Q: What is the target, and where does the binder sit?

A: It is VapC, a bacterial ribonuclease. The binder, a nanobody, is modelled against a patch of helices and neighbouring loops. All structures and changes in binding here come from prediction, not measurement.

Q: Here are the sequences, each numbered sequentially, without an antibody scheme.

Target: MAVKHCLDSNVLVYAFSKAPRDAAKARVAREWIAREDWGVTVQVLQEFYVNAVRTPHELGHDDALAMIEEIAGSRPVGVIDLPLMRHALQLKNRYRIAYWDAAVIAGARRLGASVLVSEDLAHGQDYGGVRVLNPFSPA

Starting nanobody: EVQLVESGGGLVQAGGSLGLSCSASGLTVSKKSMGWYRQAPGKQREFVARIFSEGFLLYADTVKGRFTISRDNAKNTVYLQMNSLKPEDTAVYYCSSYNSGGGSYWGQGTLVTVSS

With this as the baseline, could S33R/G55R weaken the interaction?

A: Yes, it is predicted to weaken it greatly. Binder Ser33 in CDR1 grazes target Asp62, Asp63 and Ala66, while Gly55 in CDR2 has no lasting contact. The variant cannot be placed reliably. Arginine may be too bulky despite the nearby acids, but neither mutation is isolated.

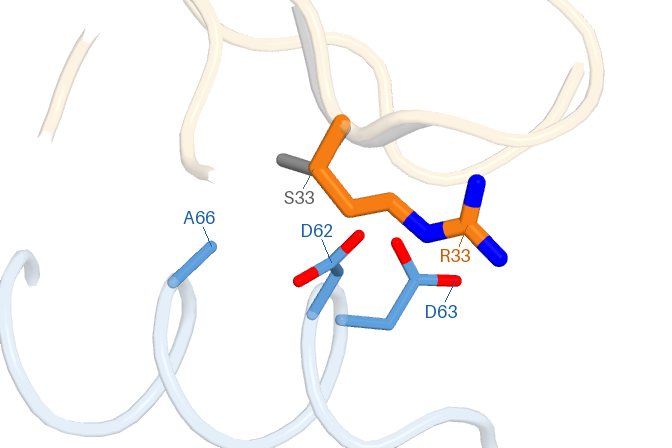
S33R overlaid on the baseline pose, old side chain gray and new orange, with target Asp62, Asp63 and Ala66 in blue. Only one of the repeated predictions is pictured each time, with dashes for its possible hydrogen bonds; the text goes by what most predictions agree on, which may be fewer bonds.

Q: Is binding worse or better with E54D?

A: Worse, by prediction. Binder Glu54 in CDR2 forms a salt bridge with target Lys18, lies against Phe16 and Leu59, and makes backbone hydrogen bonds to Lys18 and Asp63. Shortening it might bring its charge too near target Asp63, though the variant's pose is uncertain.

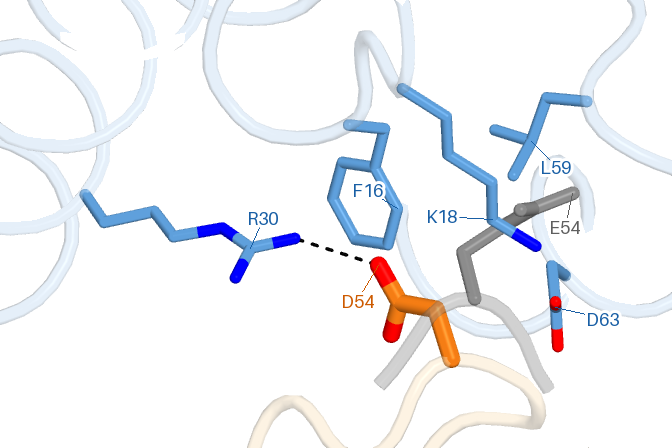
E54D beside target Phe16, Lys18, Leu59 and Asp63.

Q: Tell me what E54K does to affinity.

A: It lowers predicted affinity. Lysine keeps only the backbone hydrogen bond to target Asp63, and binder Ser100 loses its hydrogen bond to target Asp62. A positive charge probably sits poorly near target Lys18.

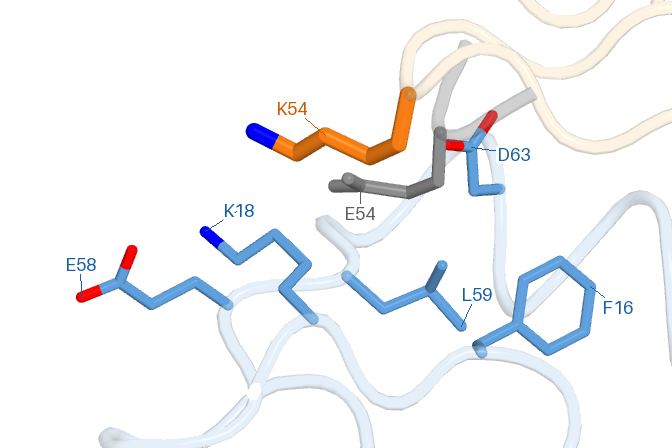
E54K with target Phe16, Lys18 and Asp63.

Q: How does F56W/Y98R bind compared with the baseline?

A: More weakly in the model, with no dependable pose. In the baseline, binder Phe56 in CDR2 rests on target Phe16, Arg30 and Met67. Binder Tyr98 in CDR3 covers target Leu65, Ala66 and Glu69 and hydrogen-bonds to Glu70. Enlarging one ring or replacing the other with a charge could spoil that fit.

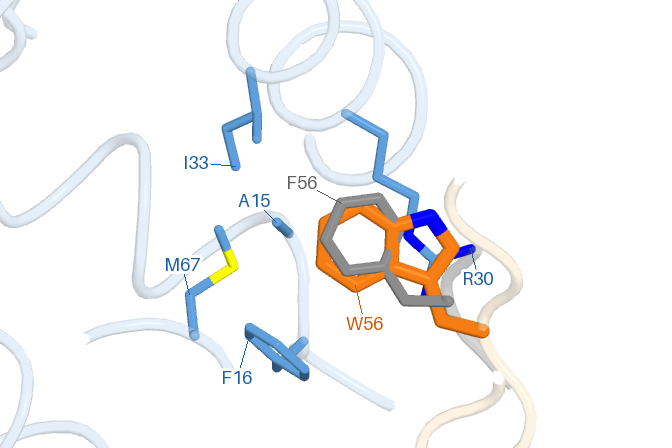
F56W near target Phe16, Arg30 and Met67.

Q: Could S33N/F56Y/S100Y boost binding?

A: No, predicted binding falls sharply. Binder Ser100 in CDR3 hydrogen-bonds to target Asp62 and, through its backbone, to His61. All three side chains grow, so crowding is plausible, but the new contacts are unresolved.

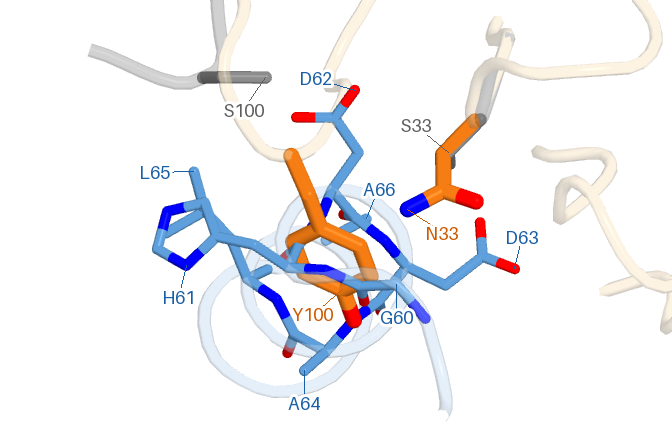
S100Y and S33N overlaid on the baseline pose, near target His61, Asp62 and Asp63.

Q: Could R50T/F56H/Y98F weaken the interaction?

A: Yes, a large loss is expected. Binder Arg50 in CDR2 leans on target Ala66 and forms a salt bridge with Glu70. Threonine cannot make that bridge, and Phe98 lacks the hydroxyl for bonding to the same glutamate, while His56 is more polar than before. Without a trustworthy pose, the blame cannot be divided.

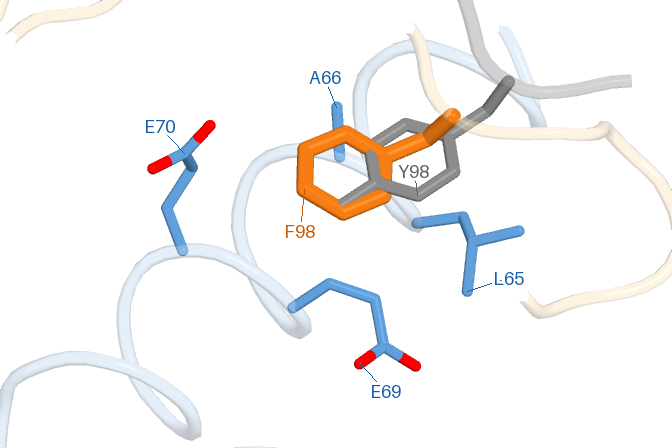
Y98F with target Leu65, Ala66, Glu69 and Glu70.

Q: Is binding worse or better with S33K/Y98R?

A: Much worse, as computed, and no pose is convincing. Two long, positive side chains replace a small serine and a well-packed tyrosine. The target is acidic here, so opposite charge apparently cannot substitute for shape.

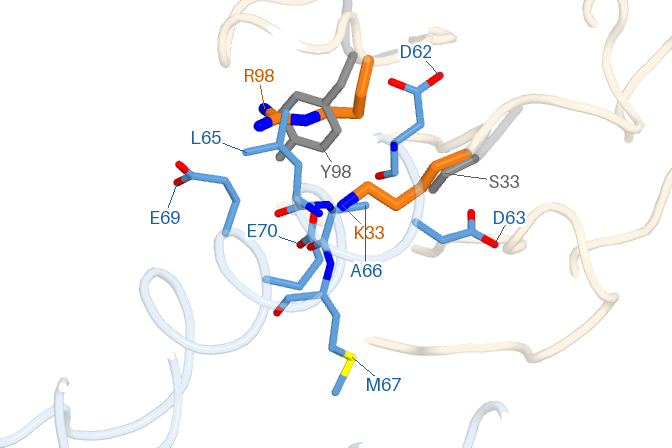
Y98R and S33K overlaid on the baseline pose, near target Asp62, Asp63, Glu69 and Glu70.

Q: Tell me what N99E/S100R does to affinity.

A: It lowers predicted affinity steeply. In CDR3, binder Asn99 only brushes target Leu65, whereas Ser100 bonds to target His61 and Asp62. Disturbing those bonds may be the cost, although the variant's placement is unclear.

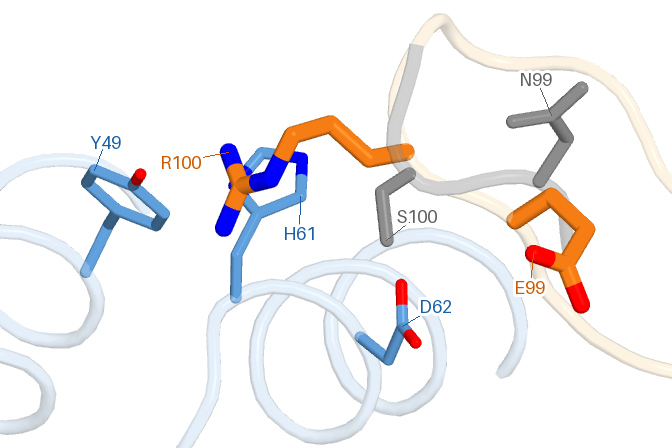
S100R and N99E overlaid on the baseline pose, near target Tyr49, His61 and Asp62.

Q: Describe how F52Y/E54D/F56T binds relative to the baseline.

A: It is predicted to bind far more weakly, so the starting design remains the baseline. Binder Phe52 in CDR2 nestles among target Phe16, Asp63, Ala66 and Met67. No reliable pose shows how tyrosine fits there. E54D, unfavorable alone, may contribute to the loss.

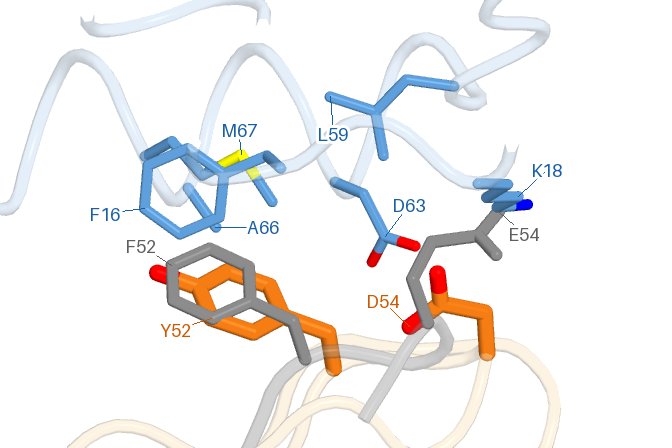
F52Y and E54D with target Phe16, Lys18, Asp63 and Met67.

Q: Could F52Y/F56T/L58I boost binding?

A: Yes, predicted binding improves, and this becomes the baseline. Binder Tyr52 keeps the old ring's partners. Thr56 gives up target Arg30 and Met67, stays against Phe16 and hydrogen-bonds to Lys18. Binder position 58, also in CDR2, trades target Glu70 for Arg30.

In the binder's framework, Tyr37 now rests against target Glu70, and Asp61 meets target Ala34 while leaving the like-charged Glu36. Binder Arg50 loses its packing but keeps its salt bridge. The previous step shares F52Y/F56T, so the difference lies in keeping Glu54, adding Ile58, or both.

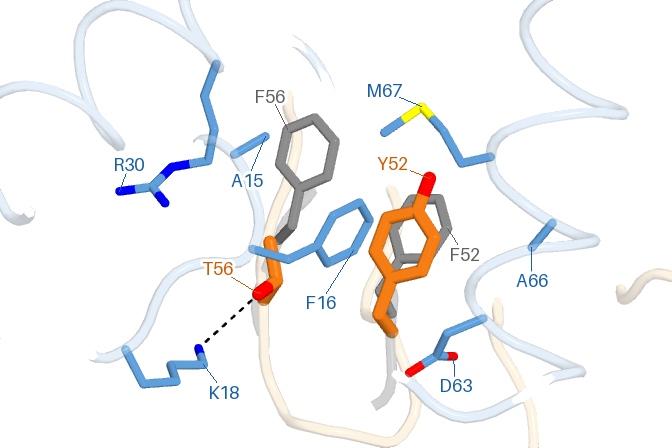
F52Y and F56T with target Phe16, Lys18, Arg30 and Met67.

Q: Could Y52F/E54V/L57I weaken the interaction?

A: Yes, it is expected to. Binder Phe52 keeps the same partners, and position 57 in CDR2 skims target Arg30 either way. Val54 still touches target Leu59 and makes backbone hydrogen bonds, but target Lys18 loses both its salt bridge and its bond to binder Thr56. A nonpolar side chain may offer too little in return.

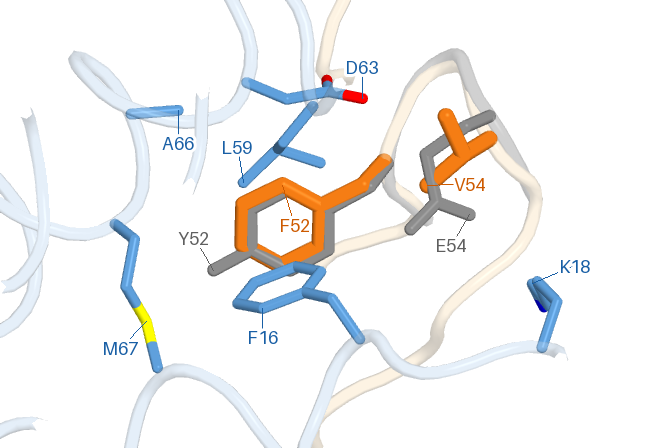
Y52F and E54V beside target Phe16, Lys18, Leu59 and Asp63.

Q: Is binding worse or better with E54S/Y59V/Y98V?

A: Worse, in the prediction. Binder Ser54 makes only backbone hydrogen bonds, and target Lys18 again loses its bridge and its bond to Thr56. Binder position 59 in CDR2 hardly reaches target Ala34, before or after. Binder Val98 touches target Leu65 and Ala66 but gives up Glu69 and the hydrogen bond to Glu70, which may be part of the cost.

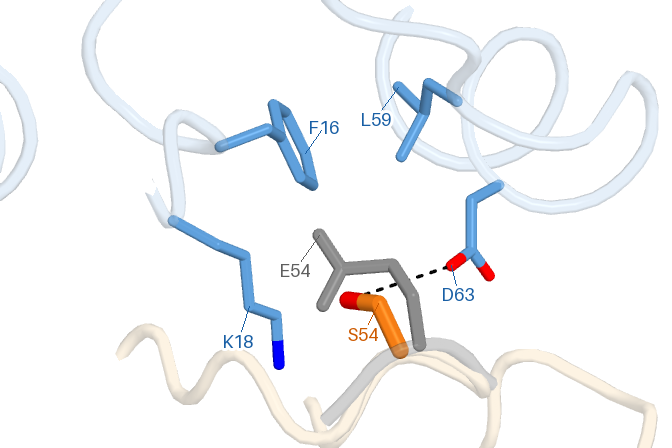
E54S near target Phe16, Lys18, Leu59 and Asp63.

Q: Tell me what G101D does to affinity.

A: It raises predicted affinity and joins the baseline. Binder Gly101 in CDR3 has no stable contact, and aspartate merely grazes target Leu65. However, binder Ser100 regains its backbone hydrogen bond to target His61, absent from the preceding baseline. Replacing a flexible glycine may steady the loop.

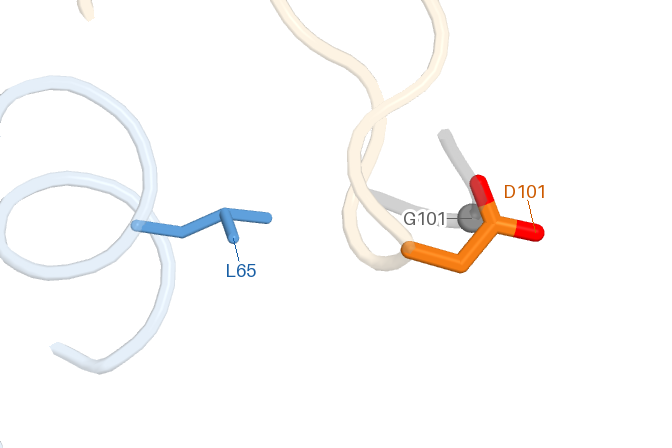
G101D beside target Leu65.

Q: How does S100R compare with this baseline?

A: It is modelled to bind far more weakly, with no credible pose. This time the mutation stands alone. Serine's bonds to target His61 and Asp62 probably depend on a close approach that arginine's bulk prevents.

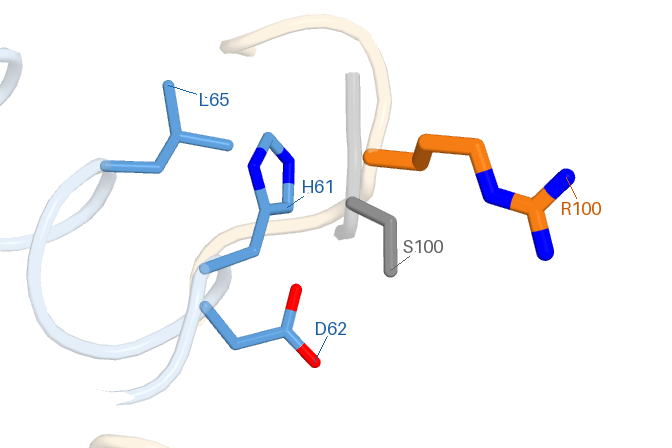
S100R overlaid on the baseline pose, near target His61, Asp62 and Leu65.

Q: Could E54N/L57I boost binding?

A: Yes, it is predicted to, and both mutations are kept. Binder Asn54 gives up target Leu59 and the Lys18 salt bridge, retains its backbone bond to Asp63, and gains a hydrogen bond to the backbone of Phe16. Binder Thr56 loses its bond to target Lys18, and Ile57 still only skims target Arg30.

The Lys18 contacts therefore seem replaceable. A neutral amide removes the like charge near target Asp63 while making a bond that lysine, valine and serine do not show. That is an inference, since E54N is not tested alone.

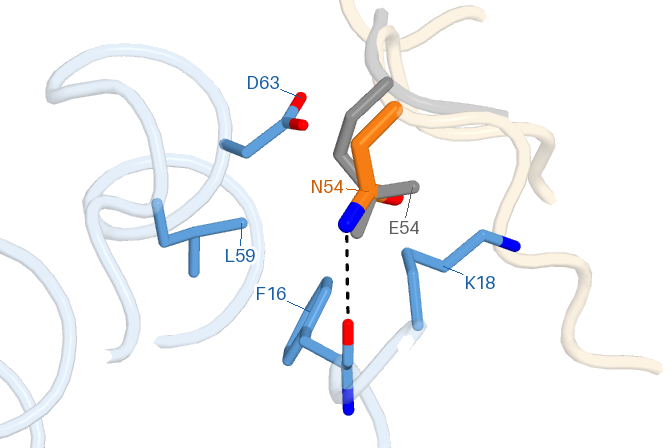
E54N with target Phe16, Lys18, Leu59 and Asp63.

Q: Which design is best overall?

A: The one carrying F52Y/E54N/F56T/L57I/L58I/G101D. Its predicted binding is far better than the start's, and its interface is modelled with confidence.

Final nanobody: EVQLVESGGGLVQAGGSLGLSCSASGLTVSKKSMGWYRQAPGKQREFVARIYSNGTIIYADTVKGRFTISRDNAKNTVYLQMNSLKPEDTAVYYCSSYNSDGGSYWGQGTLVTVSS

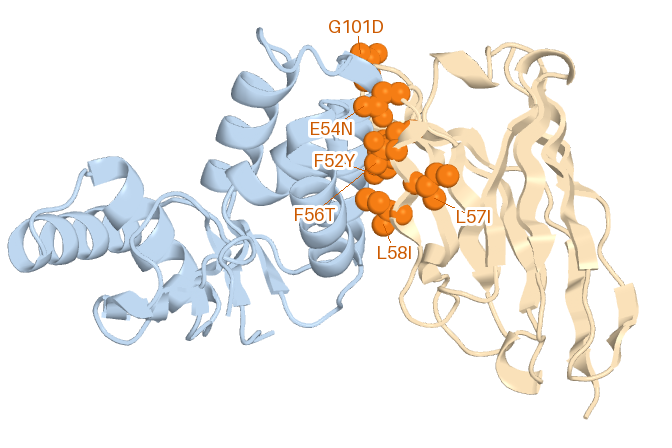
The final complex, target pale blue and binder pale orange, with side chains changed from the start as orange spheres.

Q: What does this target want from a binder?

A: The predictions favor an aromatic ring at binder position 52, against target Phe16, Ala66 and Met67. They keep binder Tyr37, Phe47, Arg50 and Tyr98 around target Glu70, supplying hydroxyls, packing and a positive charge. Binder Lys32 pairs with target Asp62, while the small, polar Ser53 and Ser100 bond to the target's His61 to Asp63 stretch.

They also favor binder Asp101 and, in the combinations tried, a neutral amide at 54, threonine at 56 against target Phe16, and isoleucine at 58 against target Arg30 and Ile33.

They disfavor aspartate or lysine at binder position 54 and arginine at 100. Every combination that enlarges Ser33 or replaces Tyr98 also fares worse. Although much of the site is acidic, no step that adds lysine or arginine improves predicted binding.